# An antibody Fv against the UPF0102 protein FD169_7

The target was the UPF0102 protein FD169_7 from Bacillota, possibly a single domain of it: MNKQALGQRGEVLACDYLRSTGHHIVCTNYRTRRGEIDIIAIKDGVLTFVEVKYRTDLELGHPAEAITKSKLSKFRITVLEYLQQKEIPAFSDMKFDAITILEYPGQPPQLELFEHILGP

The starting design was an antibody Fv: VH: QVQLVQSGAEVKKPGSSVKVSCKASGGSISDHTVSWVRQAPGQGLEWMGWIFPILRYTNYAQKFQGRVIITADESSNTAYMELNSLKSEDTAVYYCAKKEEVEVYIGGGRRSVFGFIWGQGTMVTVSS VL: DIVLTQTPLSLPVSLGDQASISCRSSQSLVTYDGNTFFHWYLQKPGQSPKLLIYKASNRASGVPDRFSGSGSGTDFTLKISRVEAEDLGVYFCSQDLLLKPLTFGAGTKLELK

Computed backbone of the complex, before any changes:
């Protein structure tokens, strides 16, 4: 499976997880020249900006370790660009989360939600 | 539970500035919005602005644009509101209010929701 | 800005009366996913505002069941079935849709006749 197909698989799994927890998906793959946001979802009036990390092998290291300060800076800027659009959904608050997915061959995927990835 | 403790009362002369602090304990100042709201004696609540510290993003009420500066310092877990060029009509109690997870009882269970928690207020008196 | 128009501004009552306070919003307060971000606060003299009703109809922790909120969209009502002395004070409606200013109604003073 090529990188594009793996990314699409990760996104599908993450969207399904978010829907199963009561989220409505607003959009996916929001991209600007400065960065990208994998999923934007809403639940209970909270607009949640989600990064998705997907792995299929047994390498050491947690998927969340790929979230660096530089990448978080780009994510923050891209969020601010999204918020400046004319037609964004009405909401009351925001969250910045990550979903990590580990899918071993022949096993169900293992998903984990990490909240507050833009912490100080 | 998150608590907000504000700095003490101040008496100021017209033309001066005031900086009110709002320190969070039991939680983070930075993860959701912090608003500053004031109440002149006998009057209603007046929103001054908010900060979303994790985005480093502020929004000020038009009335206070150019006079108010709202900041947050994550290392001290404290938000600040500075109001410049004080006038007698700026005499008020100044509140910080932070968006935070709070528990609400709905039907047969507890639910976490996002609501404002309020500091105790800071009286600022501007007199010549 | 979203304007909240609160009526009445003063509501004299006797203890044991039923009280009703209205608030109308200039715009819908419903989020994309169907949640209504409209709240009621009570401010007693010398105190900060305290949350009374969350999202139009949900009582905050510790709020007696004589308080009820109703409404959706733009028209909201707070009712007190039997007013007690501890209920006296100023009631404010509020909304908190983000990216817009936080706004409040002018307040309703609930006071003894």
């Amino acid at each position: 499976m090529n990188k594009q197909a793996l990314g699409q698989r990760g996104e599908v799994l993450a969207c399904d997880y978010l829907r199963s927890t009561g989220h409505h998906i607003v959009c996916t793959n929001y991209r600007t020249r400065r960065g990208e946001i994998d999923i934007i979802a809403i639940k209970d009036g909270v607009l949640t900006f989600v990064e998705v990390k997907y792995r299929t092998d047994l390498e050491l290291g947690h998927p969340a370790e790929a979230i660096t300060k530089s990448k978080l800076s780009k994510f923050r800027i891209t969020v601010l660009e999204y918020l400046q659009q004319k037609e964004i959904p009405a909401f009351s608050d925001m969250k910045f989360d990550a979903i990590t997915i580990l899918e071993y061959p022949g096993q169900p995927p293992q998903l984990e939600l990490f909240e507050h990835i833009l912490g100080p | 539970q998150v608590q907000l403790v504000q700095s003490g009362a101040e008496v100021k002369k017209p033309g001066s500035s005031v900086k009110v602090s709002c320190k969070a304990s039991g939680g983070s100042i930075s993860d959701h919005t912090v608003s500053w709201v004031r109440q002149a004696p006998g009057q209603g609540l007046e929103w001054m602005g908010w900060i979303f510290p994790i985005l480093r993003y502020t929004n000020y009420a038009q009335k206070f644009q150019g006079r108010v500066i709202i900041t947050a310092d994550e290392s001290s877990n404290t938000a600040y509101m500075e109001l410049n060029s004080l006038k007698s009509e700026d005499t008020a109690v100044y509140y910080c209010a932070k968006k935070e997870e709070v528990e609400v009882y709905i039907g047969g269970g507890r639910r976490s929701v996002f609501g404002f928690i309020w500091g105790q207020g800071t009286m600022v008196t501007v007199s010549s | 800005d979203i304007v909240l128009t609160q009526t009445p501004l003063s509501l004299p009552v006797s203890l044991g009366d039923q009280a009703s306070i209205s608030c109308r919003s200039s715009q819908s307060l419903v989020t994309y996913d169907g949640n209504t971000f409209f709240h009621w606060y009570l401010q007693k003299p010398g105190q900060s505002p305290k949350l009374l009703i969350y999202k139009a109809s949900n009582r905050a922790s510790g709020v007696p069941d004589r308080f009820s909120g109703s409404g959706s969209g733009t028209d909201f009502t707070l009712k007190i079935s039997r007013v007690e002395a501890e209920d006296l004070g100023v009631y404010f409606c509020s909304q908190d849709l983000l990216l817009k200013p936080l706004t409040f109604g002018a307040g309703t003073k609930l006071e003894l006749k």

The site centred on a target stretch from Pro89 to Phe96, running from a loop into a strand. Beside it lay a helix bearing Arg76, Val79, Leu80 and Leu83, and a turn around Asp44 and Gly45. The heavy chain (HC) faced mainly the helix and strand, and the light chain (LC) the loop and turn. Binder residues carry HC or LC, numbered sequentially along each chain, and unprefixed residues belong to the target.

Every structure and outcome here was computed from models of the interface, and none was measured. Each step made its swaps together on the running best and was compared with it.

## The Phe96 patch and the loop around Ser92

Step 1, HC I54V/LC L98M, was predicted to strengthen binding. In CDR-H2, the smaller HC Val54 still lay against Phe96 and Leu118, but lost the Gly119 contact and, in this model, a backbone hydrogen bond to Arg76. In CDR-L3, LC Met98 kept leucine's backbone hydrogen bond with Phe91 and its packing from Phe91 to Met94. These contacts offered no clear reason for the gain. Both swaps entered the running best.

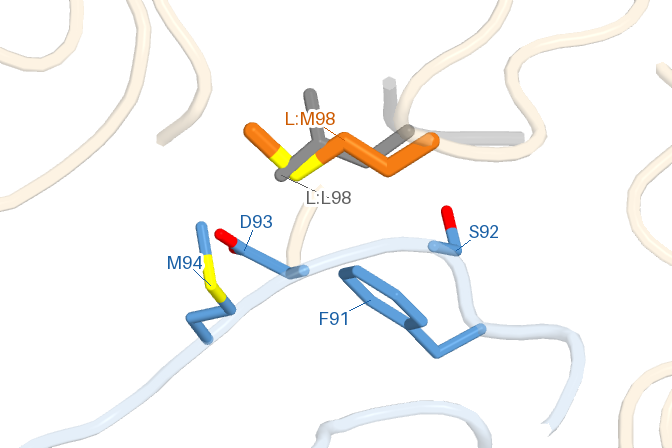
LC L98M beside Phe91, Ser92, Asp93 and Met94, with the old side chain gray, the new one orange and target residues blue. In every panel, a dashed line is a polar contact in that particular model; the text counts only contacts that most of the models share.

With HC V54A/LC F37Y in step 2, computed binding went down sharply. HC Ala54 still reached Phe96 and Leu118 and showed the Arg76 bond. In CDR-L1, LC Tyr37 kept phenylalanine's contacts with Asp44, Gly45 and Ser92 and added a hydrogen bond to the Gly45 backbone. However, LC Thr31 lost Gly45 and Phe91, and LC Tyr32 lost Val26. The added hydroxyl may have displaced CDR-L1, or alanine may have underfilled its hydrophobic patch. Neither swap was kept.

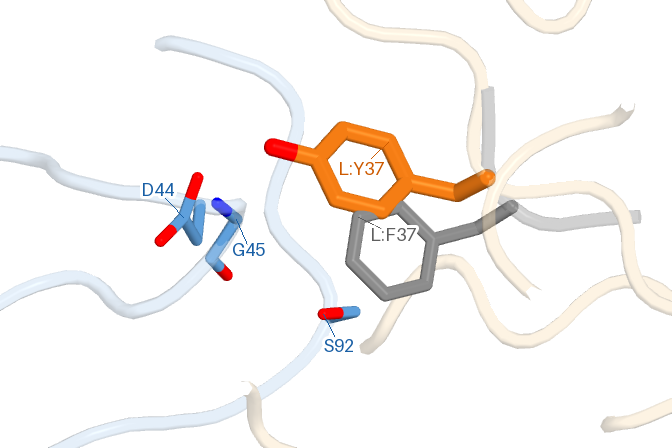
LC F37Y with Asp44, Gly45 and Ser92.

Step 3, LC D96S/L99E, was strongly disfavored by the calculation and discarded. LC Asp96 had bonded to Ser92 through both backbone and side chain, whereas serine kept only the backbone bond. LC Leu99 had touched Leu83 and Phe91, and glutamate reached only Phe91. Placing a charge against these nonpolar residues was plausibly costly, since they cannot replace the water it sheds.

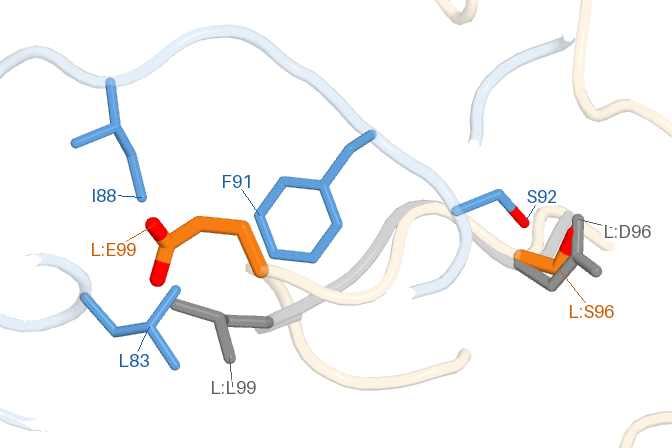
LC D96S/L99E near Leu83, Ile88, Phe91 and Ser92.

## The strand at Met94 and the turn at Asp44

In step 4, the HC F52L/LC L97V design was predicted to bind far more weakly and was dropped. HC Leu52 met Met94 and Phe96 as the ring had, and LC residue 97 only grazed Phe91 before and after. Elsewhere, hydrogen bonds to Ser92 from HC Lys99 and LC Asp96 were lost, along with LC Thr31's contact with Phe91. The broad ring may have helped seat the antibody over this stretch.

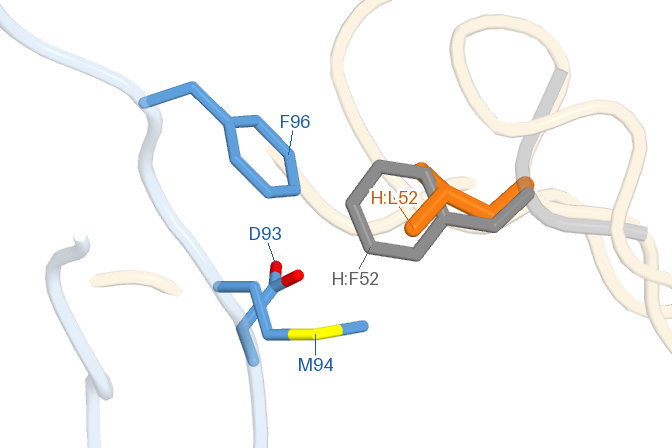
HC F52L facing Asp93, Met94 and Phe96.

HC F52Y/LC F37L, step 5, was predicted to weaken binding. HC Tyr52 preserved the ring's packing and added hydrogen bonds to Asp93 and the Met94 backbone. LC Leu37 left the turn and lay against Phe91 and Ser92. Hydrogen bonds to Ser92 again disappeared, and HC Leu55 lost Val79, so the new polar contacts may have come at the expense of the surrounding fit. The running best stood.

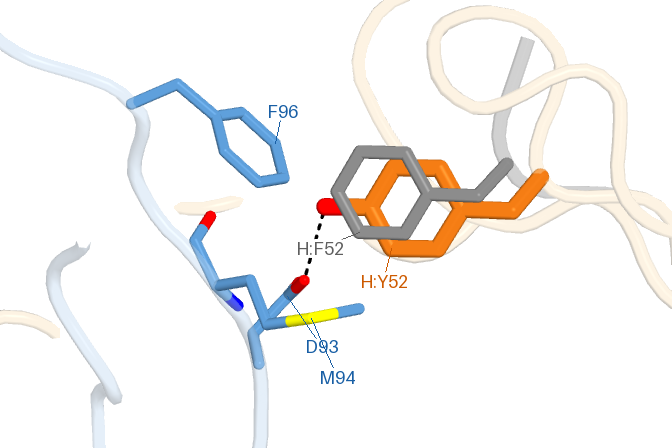
HC F52Y with Asp93, Met94 and Phe96.

Step 6, HC F114Y/LC N35A, left computed binding about the same and was not adopted. In CDR-H3, HC Phe114 had brushed Asp93, and tyrosine only skimmed Val46, Asp93 and Lys95. LC Ala35 gave up asparagine's packing on Asp44, while LC Tyr32 gained a hydrogen bond to His24. Either these positions mattered little or the changes offset each other.

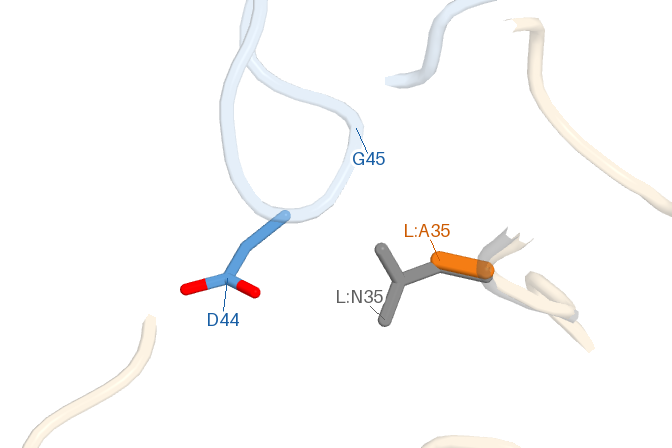
LC N35A next to Asp44 and Gly45.

Computed binding went up with LC F37M/A56V in step 7. LC Met37 kept the Ser92 contact but released Asp44 and Gly45. LC residue 56, in CDR-L2, had no consistent target contact as alanine or valine. New contacts came from the heavy chain: HC Tyr57 reached Leu83, HC Phe114 met Val46, and HC Glu101 formed a salt bridge with Lys95. Replacing the rigid ring with a flexible chain may have let the Fv settle differently, though an indirect effect of valine was also possible. Both swaps joined the running best.

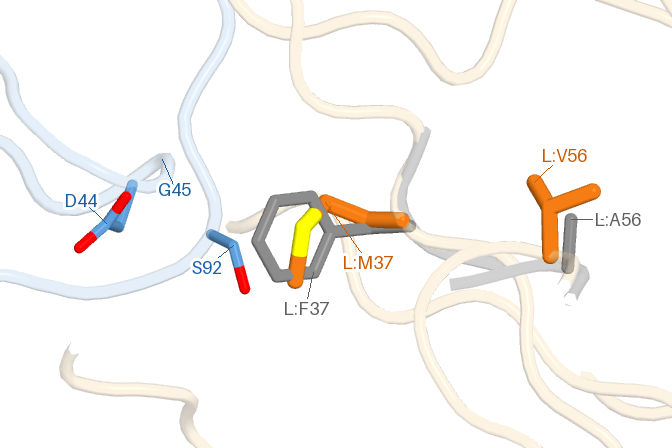
LC F37M/A56V with Asp44, Gly45 and Ser92.

## The stretch from Ala90 to Lys95

The calculation heavily disfavored step 8, HC F52V/LC T31S, and it was set aside. HC Val52 still touched Met94 and Phe96, but with less surface to offer than a ring. LC Thr31 had nestled against Gly45, Ala90 and Phe91, which serine, lacking the methyl group, hardly reached. Either loss of nonpolar bulk could have been responsible, and a new salt bridge from LC Lys55 to Asp44 did not compensate.

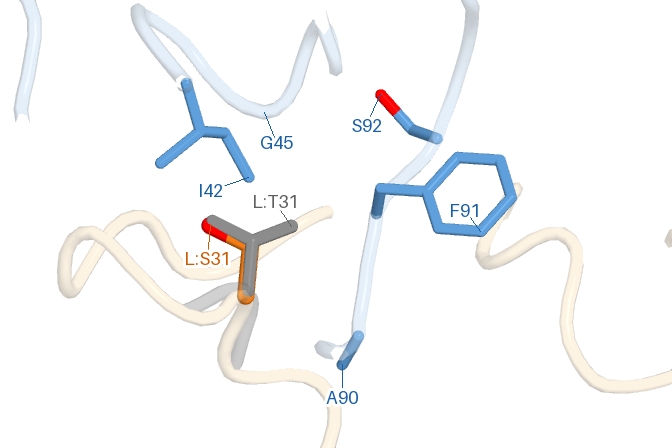
LC T31S among Ile42, Gly45, Ala90, Phe91 and Ser92.

Step 9, HC K99F/LC V30I, was predicted to weaken binding greatly. HC Lys99, in CDR-H3, had donated hydrogen bonds to the backbone and side chain of Ser92 while resting on Asp93. Phenylalanine packed against Val46, Ser92 and Asp93 but could donate none, and the Lys95 salt bridge vanished too. LC residue 30 remained at the fringe of Ala90, making the lysine's removal the likelier cause. The pair was dropped.

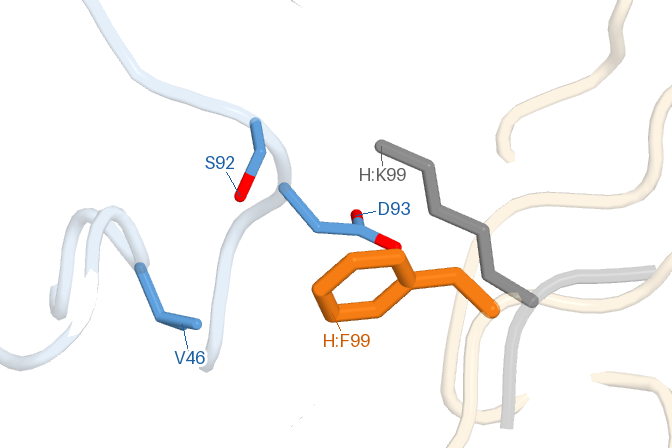
HC K99F with Val46, Ser92 and Asp93.

After LC N35H/L99V in step 10, computed binding was essentially unchanged, as was the running best. LC His35 rested on Asp44 as asparagine had. LC Leu99, by then packed only against Phe91, became a valine that scarcely touched it, and LC Met98 lost Asp93. A smaller nonpolar residue thus seemed tolerable at LC 99.

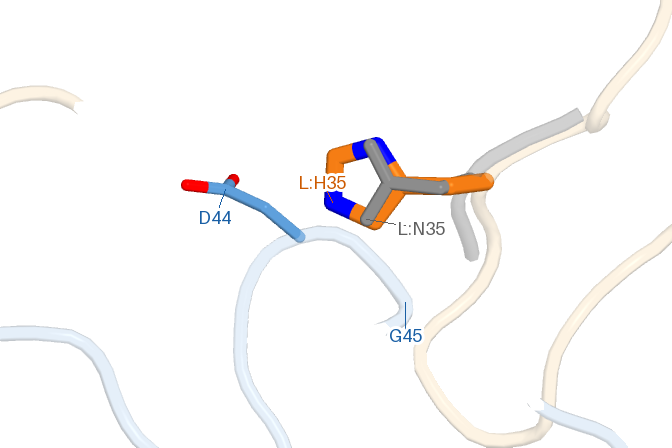
LC N35H beside Asp44 and Gly45.

Step 11, HC S112T/F114D, was neither favored nor disfavored by the calculation and was not kept. HC Ser112 had grazed Asp44, and HC Phe114 had lain against Val46 and Asp93. Neither replacement held any steady contact, and HC Tyr57 lost Leu83. This end of CDR-H3 apparently contributed little.

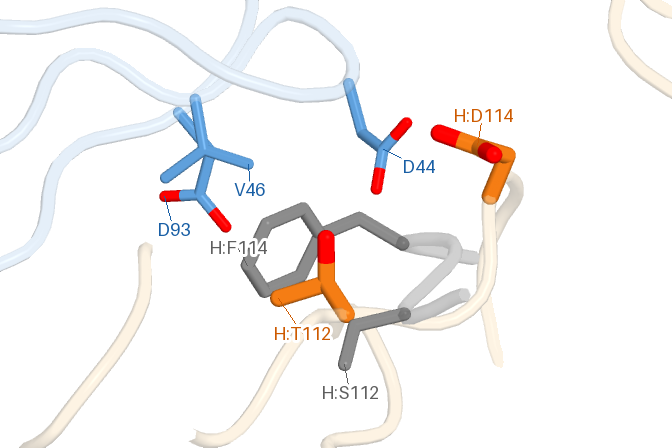
HC S112T/F114D near Asp44, Val46 and Asp93.

The HC E101S/LC M37T design of step 12 was predicted to bind about as tightly as the running best, which stayed. HC Ser101 gave up the Lys95 salt bridge, LC Thr37 touched Ser92 as methionine had, and HC Phe114 left Val46. Together with step 11, this suggested that no single new contact from step 7 accounted for that gain.

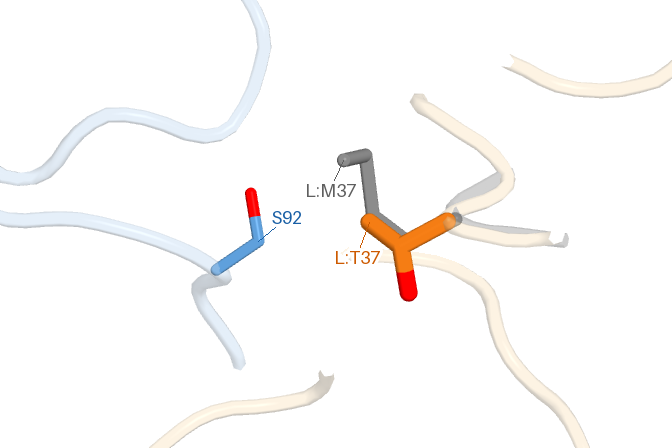
LC M37T against Ser92.

Computed binding fell steeply in step 13, with HC K99R/LC L99N. HC Arg99 kept the positive charge and formed a salt bridge with Asp93, but lost lysine's hydrogen bonds to Ser92. LC Asn99 put a polar amide where leucine had met Phe91. Both swaps echoed earlier losses, in steps 9 and 3, so either could have been responsible, and neither was retained.

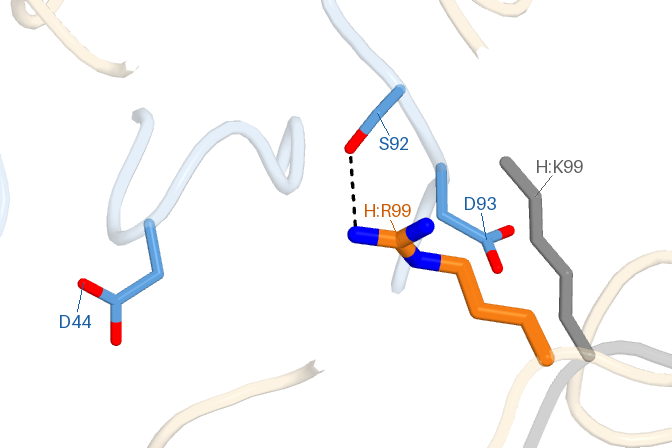
HC K99R with Asp44, Ser92 and Asp93.

## The helix face and CDR-L3

Step 14, HC R56G/LC M98L, made no appreciable difference to computed binding and was not carried forward. Glycine removed the positive charge that HC Arg56 had held near Arg76. LC Leu98 kept the backbone bond with Phe91 and its packing on Phe91 and Ser92, but no longer reached Asp93 or Met94. Relief of repulsion may have balanced the lost packing, though HC Arg110 also approached the like-charged Lys43 and HC Arg111 paired with Glu115.

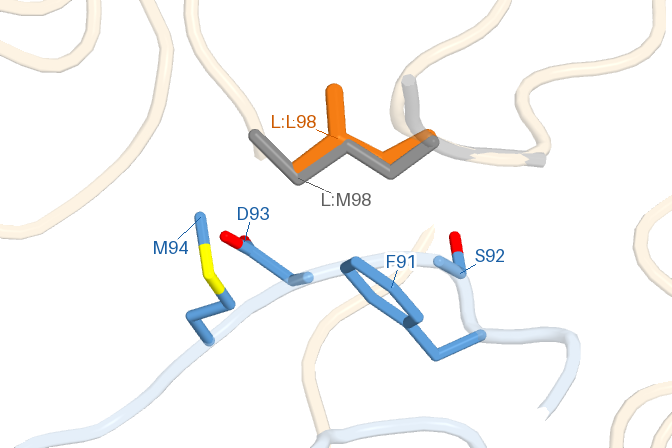
LC M98L along Phe91, Ser92, Asp93 and Met94.

In step 15, HC Y57V/LC D96R was predicted to weaken binding and was discarded. HC Tyr57 had spanned Leu80 and Leu83, whereas valine reached only Leu80. LC Arg96 kept the backbone bond to Ser92 and added a bond to that residue's backbone, which HC Lys99 lost as it paired with Asp93. HC His32 also lost its hydrogen bond to Asp93. The arginine may have unsettled this polar network, and reduced cover of the helix may have contributed.

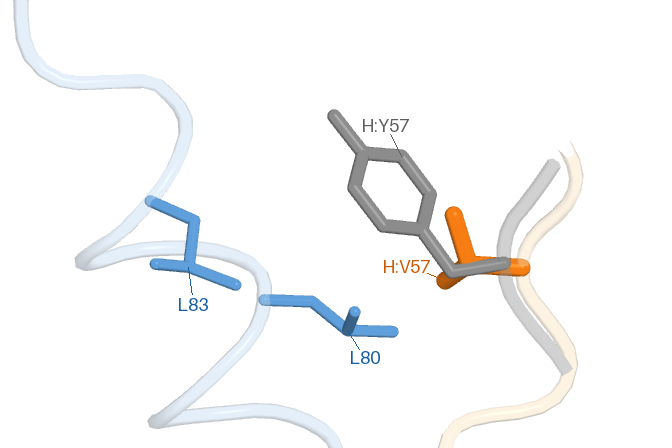
HC Y57V facing Leu80 and Leu83.

## What the site favors

The best design overall came from step 7. It carried HC I54V and LC F37M/A56V/L98M, was predicted to bind more tightly than the start, and had a confidently modelled interface: VH: QVQLVQSGAEVKKPGSSVKVSCKASGGSISDHTVSWVRQAPGQGLEWMGWIFPVLRYTNYAQKFQGRVIITADESSNTAYMELNSLKSEDTAVYYCAKKEEVEVYIGGGRRSVFGFIWGQGTMVTVSS VL: DIVLTQTPLSLPVSLGDQASISCRSSQSLVTYDGNTMFHWYLQKPGQSPKLLIYKVSNRASGVPDRFSGSGSGTDFTLKISRVEAEDLGVYFCSQDLMLKPLTFGAGTKLELK

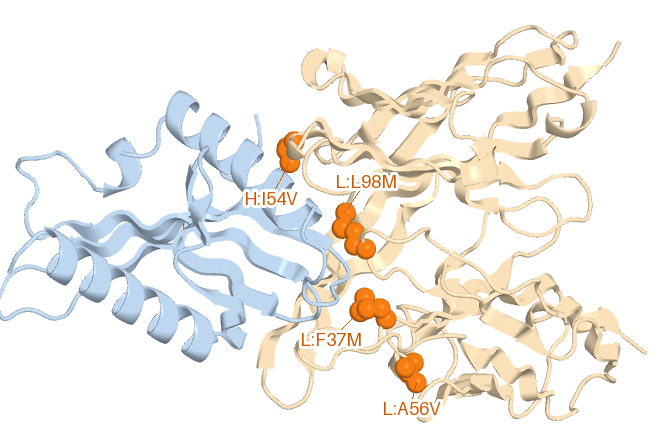
The final complex, with the target pale blue, the binder pale orange and side chains that differ from the start as orange spheres.

Because swaps always came in pairs, the preferences at individual positions are inferences. The predictions favor hydrophobic cover over Met94, Phe96 and the helix, from phenylalanine at HC 52, valine at HC 54, leucine at HC 55 and tyrosine at HC 57. Around Ser92 and Asp93, they favor the polar arrangement of HC Lys99, HC His32 and LC Asp96. Along the loop, they favor threonine at LC 31, nonpolar side chains at LC 98 and 99, and methionine or threonine at LC 37. The unaltered LC Tyr32 and LC Asp33 supplied hydrogen bonds to the target backbone at Ala90 and the turn.

LC 35 and HC 56, 101, 112 and 114 appeared tolerant of change. The predictions argue against smaller aliphatic residues at HC 52, polar residues at LC 99, and any trade of HC Lys99's hydrogen bonds to Ser92 for extra packing or a salt bridge with Asp93.